The target was dihydroneopterin aldolase from Alphaproteobacteria, an enzyme of folate biosynthesis; the sequence used may represent only one domain. The modeled site comprised a helical surface of nonpolar and charged residues, together with nearby loops. The binder was a 119-residue nanobody, numbered sequentially rather than by an antibody scheme.

Target sequence: MADTQTISLSDIPVRLALGVPEAERARLQDVLVSLSLTVEAPPSPTRDDLAQTIDYDAIIHFLHDGLPAEGPIQLIETVADRIAAFVLSLSARIEAVEVRVKKPSVLAAPAMVSVSLTRHADPARRRQGLSIAEGGR

Starting nanobody: QVKLQESGGGLVQPGESLTLSCAVSVRGGFVYIMGWYRQAPGKQREMVASIKSSGNPKYLDSVKGRFTVSRDNTKNTVKLQMNSLKPEDTAIYYCNAQIFRKGELRDYWGQGTQVTVSS

The predicted pose of the binder on its target:
């Protein structure tokens, strides 16, 4: 049984065109994204080596630039699902990701609407390498 | 639609330099990894260099110290600076990008650009 570690990124502000009503989607909203990654721990002894770590900067780049560039999104569940899919694609060492997305509610204040999604890595997909990220093609 | 367009190939003498460039055109996607592969006649395509959106380049051992990969995330452009070129570097060089769109990470390829190092 391999050791695991949990890595958390909390309350990342992301600007999205999000919502079912057209008026809501017409404006960018500040949503908060939180992630909890369950990853296989590095081999011991640990080296201070960027090649061994999860690419957190890629997650931030995706949240700030990639996800918004996909265009307007109606459902908060879709936001969570896309984030989980991206995070799982980053490394075979990621066993699971929990994604929480919170947005302001249109209900009387102070309501927030949120979704929490947990996705586990697919063992079959982890054996299907991509050309650059996990090695050669 | 995703398009990759290479440029900068050509014919050079041993020891000279070339710079390859590739522009990635994509609507609604995230370009995670960009890089360069090459294929010489009768050989399999091999990775030459790659670079993540966060940096952290990787290189084929035979080109380390001679080739440098870089990218411009604003323009989604990747470049390969090839110094001290040798006849064995002669190949078609292909731009590659891993792009995440609509929940899926996929590889995309350019049409290739010829690099010839005469002896």
């Amino acid at each position: 049984m391999a050791d695991t570690q949990t890595i958390s990124l909390s309350d990342i502000p992301v600007r999205l065109a999000l919502g079912v009503p057209e008026a809501e989607r017409a404006r960018l909203q500040d949503v908060l994204v939180s992630l909890s990654l369950t990853v296989e721990a590095p081999p011991s002894p640990t080296r201070d080596d960027l090649a061994q770590t999860i690419d957190y900067d890629a997650i931030i780049h995706f949240l700030h630039d990639g996800l918004p560039a996909e265009g307007p999104i109606q459902l908060i569940e879709t936001v969570a699902d896309r984030i989980a899919a991206f995070v799982l694609s980053l490394s075979a060492r990621i066993e699971a990701v929990e994604v929480r997305v919170k947005k302001p509610s249109v209900l009387a204040a102070p309501a927030m609407v949120s979704v929490s999604l947990t996705r586990h890595a697919d063992p079959a997909r982890r054996r299907q390498g991509l050309s650059i990220a996990e090695g050669g093609r | 639609q995703v398009k990759l367009q290479e440029s900068g190939g050509g014919l050079v003498q041993p020891g000279e330099s070339l710079t390859l460039s590739c522009a990635v055109s994509v609507r609604g996607g995230f370009v995670y990894i960009m890089g360069w592969y090459r294929q010489a006649p009768g050989k399999q395509r091999e990775m030459v260099a790659s670079i993540k959106s966060s940096g952290n380049p990787k290189y084929l051992d035979s080109v380390k110290g001679r080739f440098t990969v870089s990218r411009d995330n604003t323009k989604n452009t990747v470049k390969l600076q090839m110094n001290s070129l040798k006849p064995e570097d002669t190949a078609i060089y292909y731009c590659n990008a891993q792009i995440f769109r609509k929940g899926e990470l996929r590889d995309y390829w350019g049409q290739g650009t010829q690099v010839t190092v005469s002896s």

All structures, and the effects of all changes, were inferred by computation and not measured. Each mutant was built from and compared with the best design so far, the incumbent. Residues belong to the binder unless assigned to the target.

## Mutant 1

The binder was changed by Tyr32Phe in CDR1 and Ser53Pro in CDR2. Tyr32 had rested against target Ala58 and Leu90, while Ser53 grazed target Ala58 and His61. No net effect on predicted binding followed, and the starting design remained the incumbent. Phe32 kept the nonpolar contacts and added target Phe86, and Pro53 met target His61. The tyrosine hydroxyl appeared dispensable here.

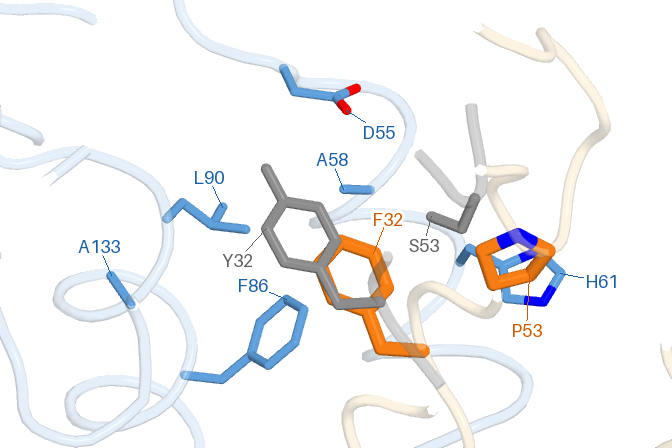
Tyr32Phe and Ser53Pro near target Ala58, His61, Phe86 and Leu90, with old side chains in gray, new ones in orange and target residues in blue. The close-ups each come from a single predicted structure, whose polar contacts are dashed; the description keeps to bonds found in a majority of the models.

## Mutant 2

Gly28Arg (CDR1) and Gln98Ala (CDR3) replaced residues that only brushed the target, at Ala69 and Glu70 and along Leu130 to Ala133, respectively. With both introduced, predicted binding held steady, and neither was kept. Arg28 lay against target Glu70, whereas Ala98 made no lasting contact. A small gain may have offset a small loss.

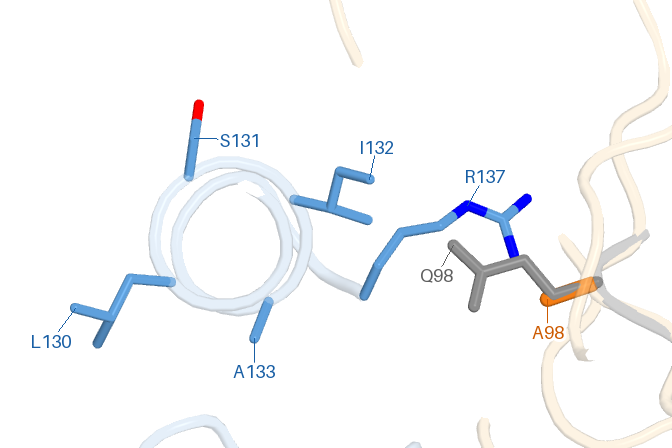
Gln98Ala beside target residues Leu130 to Ala133.

## Mutant 3

Gly28Arg, again beside target Ala69 and Glu70, was paired with Gly29Ala, at a position without stable target contact. The pair produced tighter predicted binding, and this mutant became the incumbent. Neither new side chain engaged the target much, but target Asp55 exchanged a hydrogen bond from Ser54 for a salt bridge with Lys52. That exchange had also occurred in mutant 1 without benefit, so the contacts did not explain the gain. Replacing two glycines may have stiffened CDR1.

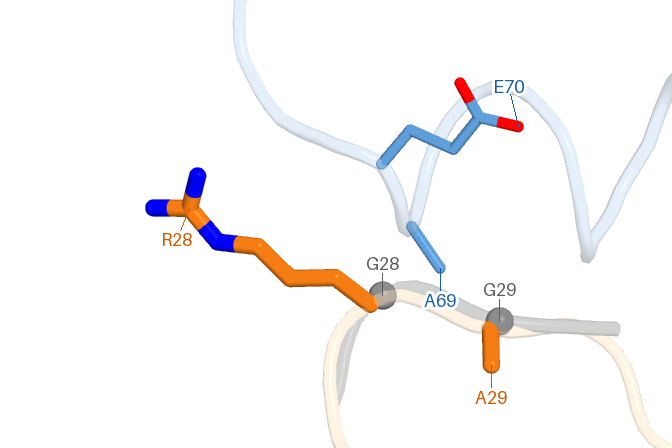
Gly28Arg and Gly29Ala near target Ala69 and Glu70.

## Mutant 4

Phe30Ser and Tyr32Trp altered both CDR1 aromatics. Phe30 had nestled among target His61, Phe62, Gly66 and Phe86; Tyr32 touched target Ala58 and Leu90 and, in this incumbent, hydrogen-bonded to target Asp55. When the changes were modeled, the complex was greatly destabilized, and the binder could not be placed reliably. Serine probably left the aromatic patch uncovered, and tryptophan may have been too bulky.

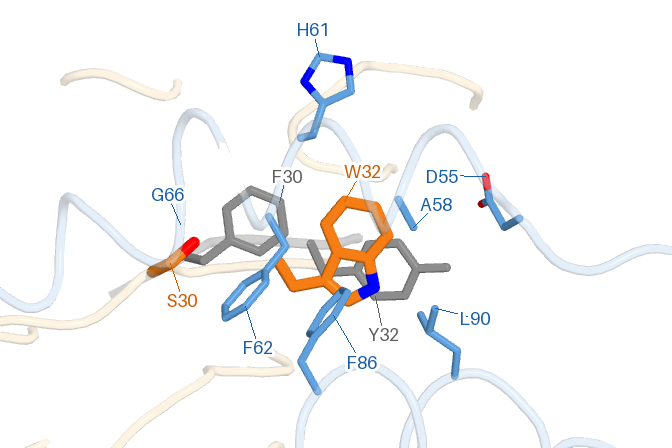
Phe30Ser and Tyr32Trp with target Asp55, Ala58, His61, Phe62, Phe86 and Leu90.

## Mutant 5

The binder was changed by Lys52Thr, at the CDR2 salt bridge to target Asp55, and Phe100Arg, where CDR3 covered target Phe62, Ala85 and Phe86. Severe impairment of predicted binding followed. The nanobody adopted a different pose, with Thr52 hydrogen-bonded to target Glu70 and Arg100 forming a salt bridge with target Asp65. These polar contacts apparently could not replace the original ion pair and buried ring.

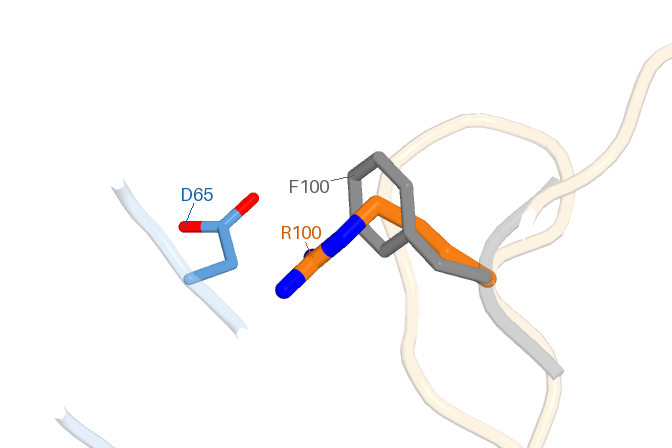
Phe100Arg and target Asp65, with the old binder laid onto the new pose.

## Mutant 6

Phe100Leu and Gly103Leu were both in CDR3, where Phe100 covered target Phe62, Ala85 and Phe86 and Gly103 skimmed target Ala85. On their introduction, predicted binding declined sharply. The pose shifted, with Leu100 retaining target Phe62 and Phe86 and Leu103 reaching target Arg82 and Ala85. Leucine may have matched the target's rings less well than phenylalanine, or the loop may have needed the flexibility of glycine.

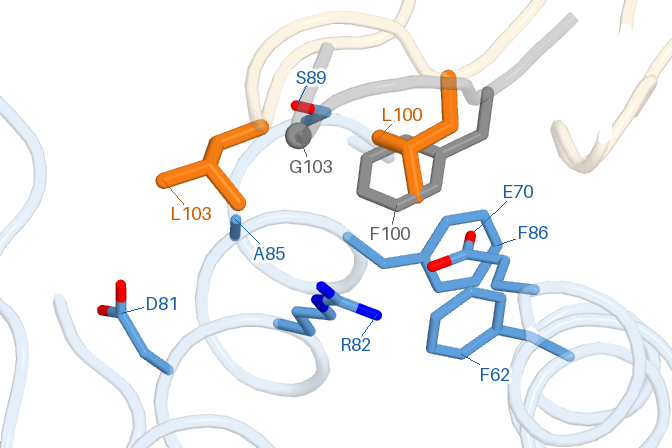
Phe100Leu and Gly103Leu near target Phe62, Arg82, Ala85 and Phe86.

## Mutant 7

Lys52Tyr replaced the charge facing target Asp55, and Phe100Leu the ring beside target Phe62 and Phe86. Together they produced much weaker predicted binding, with no dependable binding geometry. Tyrosine cannot form a salt bridge, but the leucine shared with mutant 6 was an equally plausible cause.

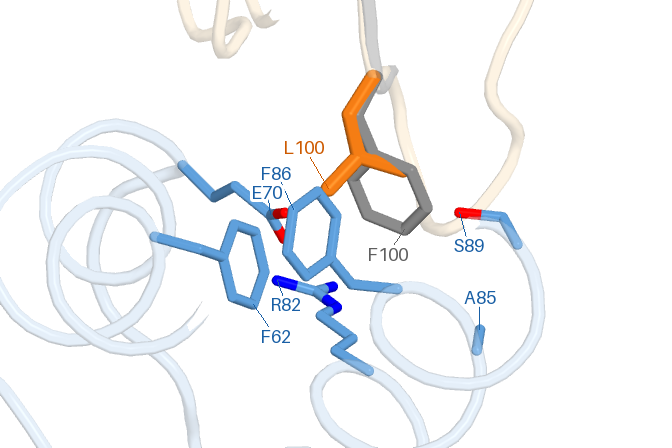
Phe100Leu near target Phe62, Ala85 and Phe86, with the mutant laid onto the earlier design's pose.

## Mutant 8

Phe30His changed the ring lying among target His61, Phe62, Gly66 and Phe86, and Ser53Arg a residue at the edge of target His61. When they were modeled, the complex was destabilized. His30 nevertheless kept the same neighbors, Arg53 leaned on target His61, and framework Tyr37 gained a hydrogen bond to the backbone of target Ser131. The contacts offered no explanation, although burying a polar imidazole against phenylalanines could have been costly.

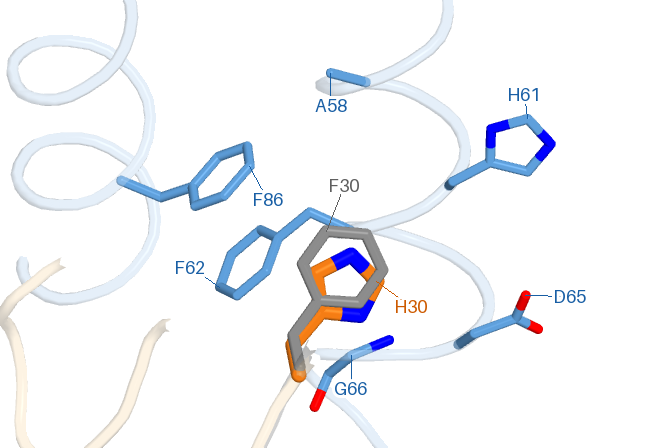
Phe30His among target His61, Phe62, Gly66 and Phe86.

## Mutant 9

The binder was changed by Phe30Leu, in the same patch, and Leu105Tyr, where CDR3 touched target Ser89. A large impairment of predicted binding followed. Leu30 kept target Phe62, Gly66 and Phe86 but lost target His61, while Tyr105 extended to target Phe86 and Ile132. Hydrophobicity alone may have been insufficient at position 30, though the larger residue at 105 could also have been responsible.

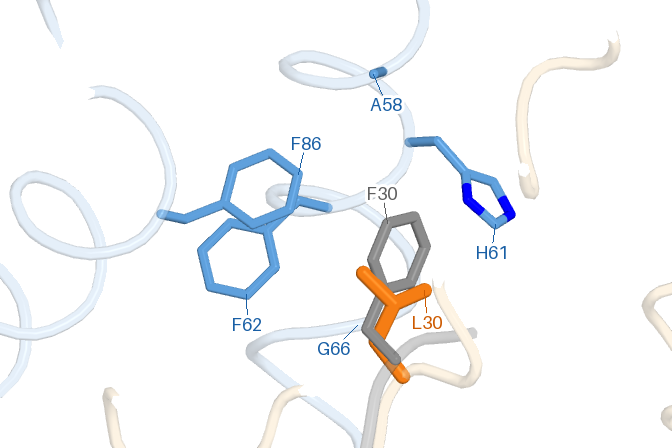
Phe30Leu among target His61, Phe62, Gly66 and Phe86.

## Mutant 10

Tyr32His and Lys52Glu altered two partners of target Asp55; Tyr32 also contacted target Ala58 and Leu90. With these changes in the incumbent, predicted binding declined steeply, and no credible pose emerged. Glutamate would be expected to repel the aspartate, and histidine offered the nonpolar residues a smaller, more polar ring.

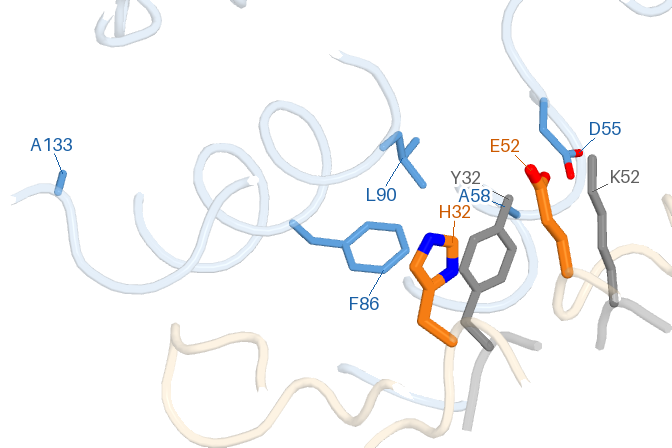
Tyr32His and Lys52Glu near target Asp55, Ala58 and Leu90.

## Mutant 11

Phe100Tyr and Leu105Tyr changed the CDR3 residues facing target Phe62, Ala85 and Phe86 and target Ser89, respectively. They produced far weaker predicted binding and left the binder's placement uncertain. Position 100 may have had no room for a hydroxyl, but Leu105Tyr had also accompanied the loss in mutant 9.

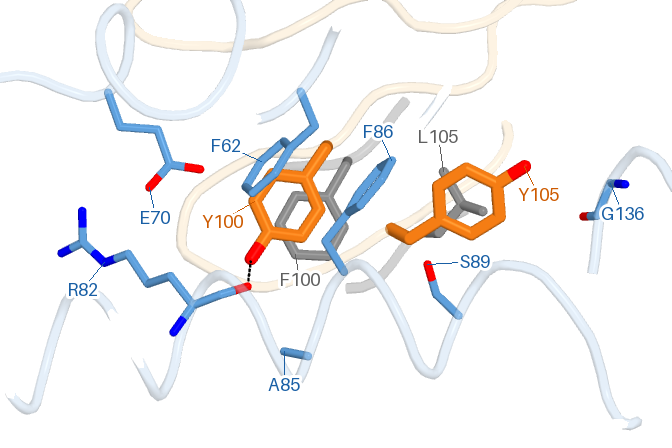
Phe100Tyr and Leu105Tyr near target Phe62, Ala85, Phe86 and Ser89.

## Mutant 12

Phe100Leu and Leu105Asn addressed the same contacts, around target Phe86 and Ser89, with a smaller and a more polar side chain. When they were modeled, the complex was strongly destabilized, and no orientation was well supported. Both reduced the nonpolar surface of CDR3, a likely cause.

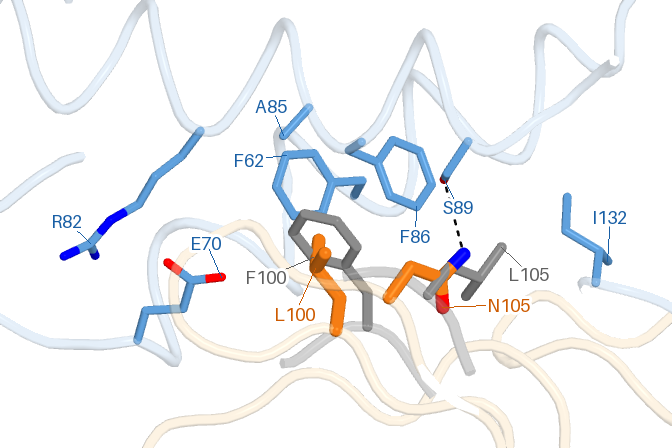
Phe100Leu and Leu105Asn near target Phe62, Phe86 and Ser89.

## Mutant 13

The binder was changed by Arg28His, in glancing contact with target Ala69 and Glu70, and Phe30Tyr, among target His61, Phe62, Gly66 and Phe86. No net effect on predicted binding followed, and the incumbent stood. His28 met target Glu70, and Tyr30 kept its predecessor's contacts except target His61. Tyr32 traded its hydrogen bond to target Asp55 for contact with target Phe86. Retaining a six-membered ring at position 30 probably preserved the fit.

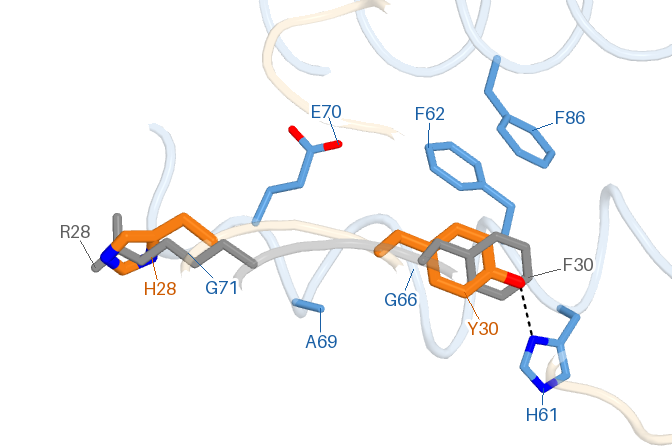
Arg28His and Phe30Tyr near target Phe62, Gly66, Glu70 and Phe86.

## Mutant 14

Phe30Glu and Tyr32Arg put charges in place of the rings spanning target Ala58, Phe62, Phe86 and Leu90. On their introduction, predicted binding declined markedly. In a shifted pose, Glu30 hydrogen-bonded to target His61 and lost target Phe86, while Arg32 hydrogen-bonded to target Ser89 and lay along target Phe86 and Leu90. The new bonds probably could not repay the cost of stripping water from charged groups on a nonpolar surface.

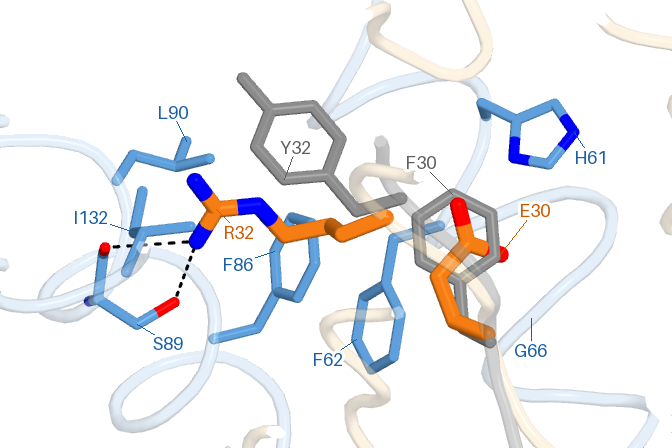
Phe30Glu and Tyr32Arg near target His61, Phe62, Phe86, Ser89 and Leu90.

## Mutant 15

Tyr32Asn replaced the ring against target Asp55, Ala58 and Leu90, and Phe100Leu the ring against target Phe62, Ala85 and Phe86. The combination produced much weaker predicted binding, without a trustworthy pose. Removing aromatic surface from two loops probably left too little to anchor the nanobody.

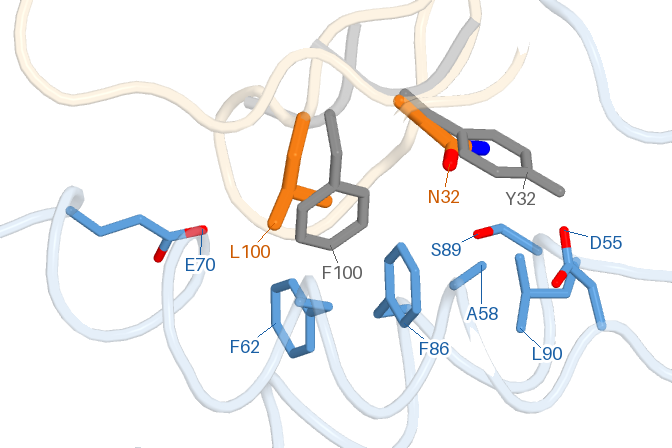
Tyr32Asn and Phe100Leu near target Ala58, Phe62, Phe86 and Leu90.

## Mutant 16

Phe30Tyr, in the patch around target Phe62 and Phe86, was combined with Ser54Gly, at a CDR2 residue then resting on target His61. When they were modeled, the complex was stabilized, and this mutant became the incumbent. Tyr30 kept target Phe62, Gly66 and Phe86 and exchanged target His61 for Asp65, while Gly54 hardly reached target His61. Tyr32 again gave up target Asp55 and gained target Phe86. The Tyr30 hydroxyl may have suited the polar rim, but mutant 13 had carried it without gain, so neither change could be credited alone.

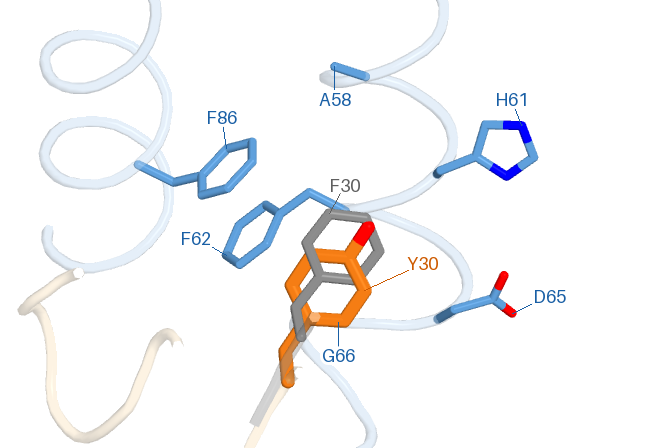
Phe30Tyr among target Phe62, Asp65, Gly66 and Phe86.

## Mutant 17

The binder was changed by Arg28Ala and Lys102Glu. In the new incumbent, Arg28 hydrogen-bonded to the backbone of target Glu70, and the backbone of Lys102, in CDR3, bonded to the same residue. Severe impairment of predicted binding followed, and the pose became indeterminate. Removing two positive charges and adding a negative one near this glutamate was probably electrostatically unfavorable.

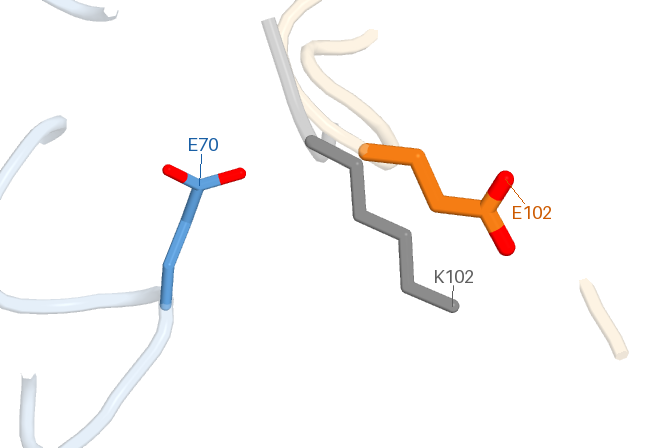
Lys102Glu and target Glu70, with the mutant laid onto the earlier design's pose.

## Mutant 18

Gly54Ser restored the original residue where glycine grazed target His61, and Lys58Asp changed a CDR2 residue with no persistent target contact. With both introduced, predicted binding held steady, and the incumbent was retained. The pose shifted, Ser54 settled against target His61, and Asp58 stayed clear of the target. Glycine therefore seemed inessential at position 54.

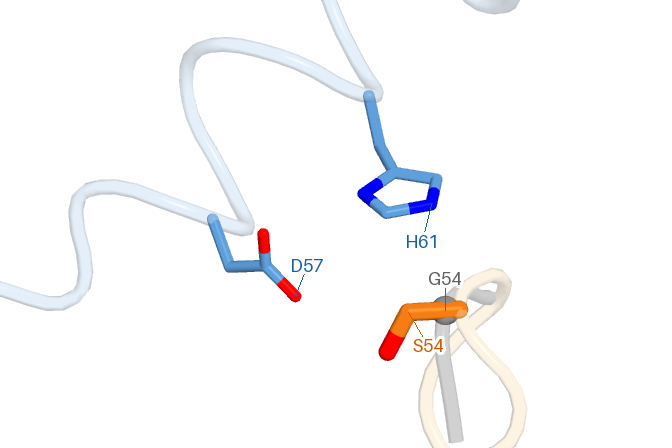
Gly54Ser beside target Asp57 and His61.

## Final design and target preferences

The best design was mutant 16, carrying Gly28Arg, Gly29Ala, Phe30Tyr and Ser54Gly. Its predicted binding exceeded that of the starting nanobody, and its interface was modeled with moderate confidence.

Final nanobody: QVKLQESGGGLVQPGESLTLSCAVSVRRAYVYIMGWYRQAPGKQREMVASIKSGGNPKYLDSVKGRFTVSRDNTKNTVKLQMNSLKPEDTAIYYCNAQIFRKGELRDYWGQGTQVTVSS

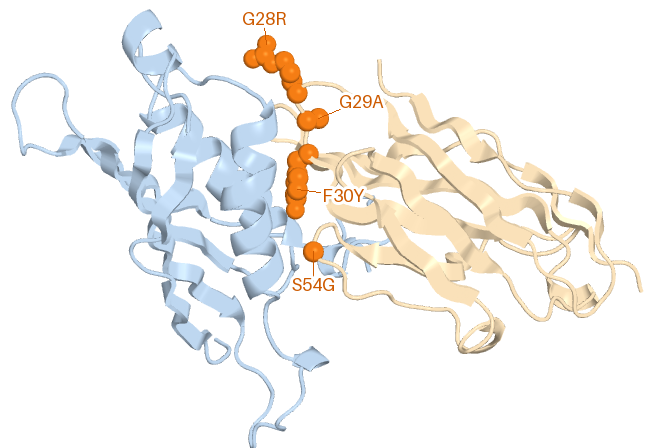
The whole final complex, with the target in pale blue, the binder in pale orange and side chains differing from the start as orange spheres.

Because changes always came in pairs, preferences at single positions remained inferences. The predictions favored an aromatic core around target Phe62 and Phe86: tyrosine or phenylalanine at positions 30 and 32, the latter also covering target Ala58 and Leu90, and phenylalanine at 100, every replacement of which accompanied a large loss. Around that core, they favored Lys52 opposite target Asp55, Arg28 and Lys102 near target Glu70, and Leu105 against target Ser89. Histidine was tolerated at 28, and positions 54, 58 and 98 appeared permissive. The predictions argued against aliphatic, small polar or charged replacements for the core rings, tryptophan at 32, and acidic side chains facing target Asp55 or Glu70.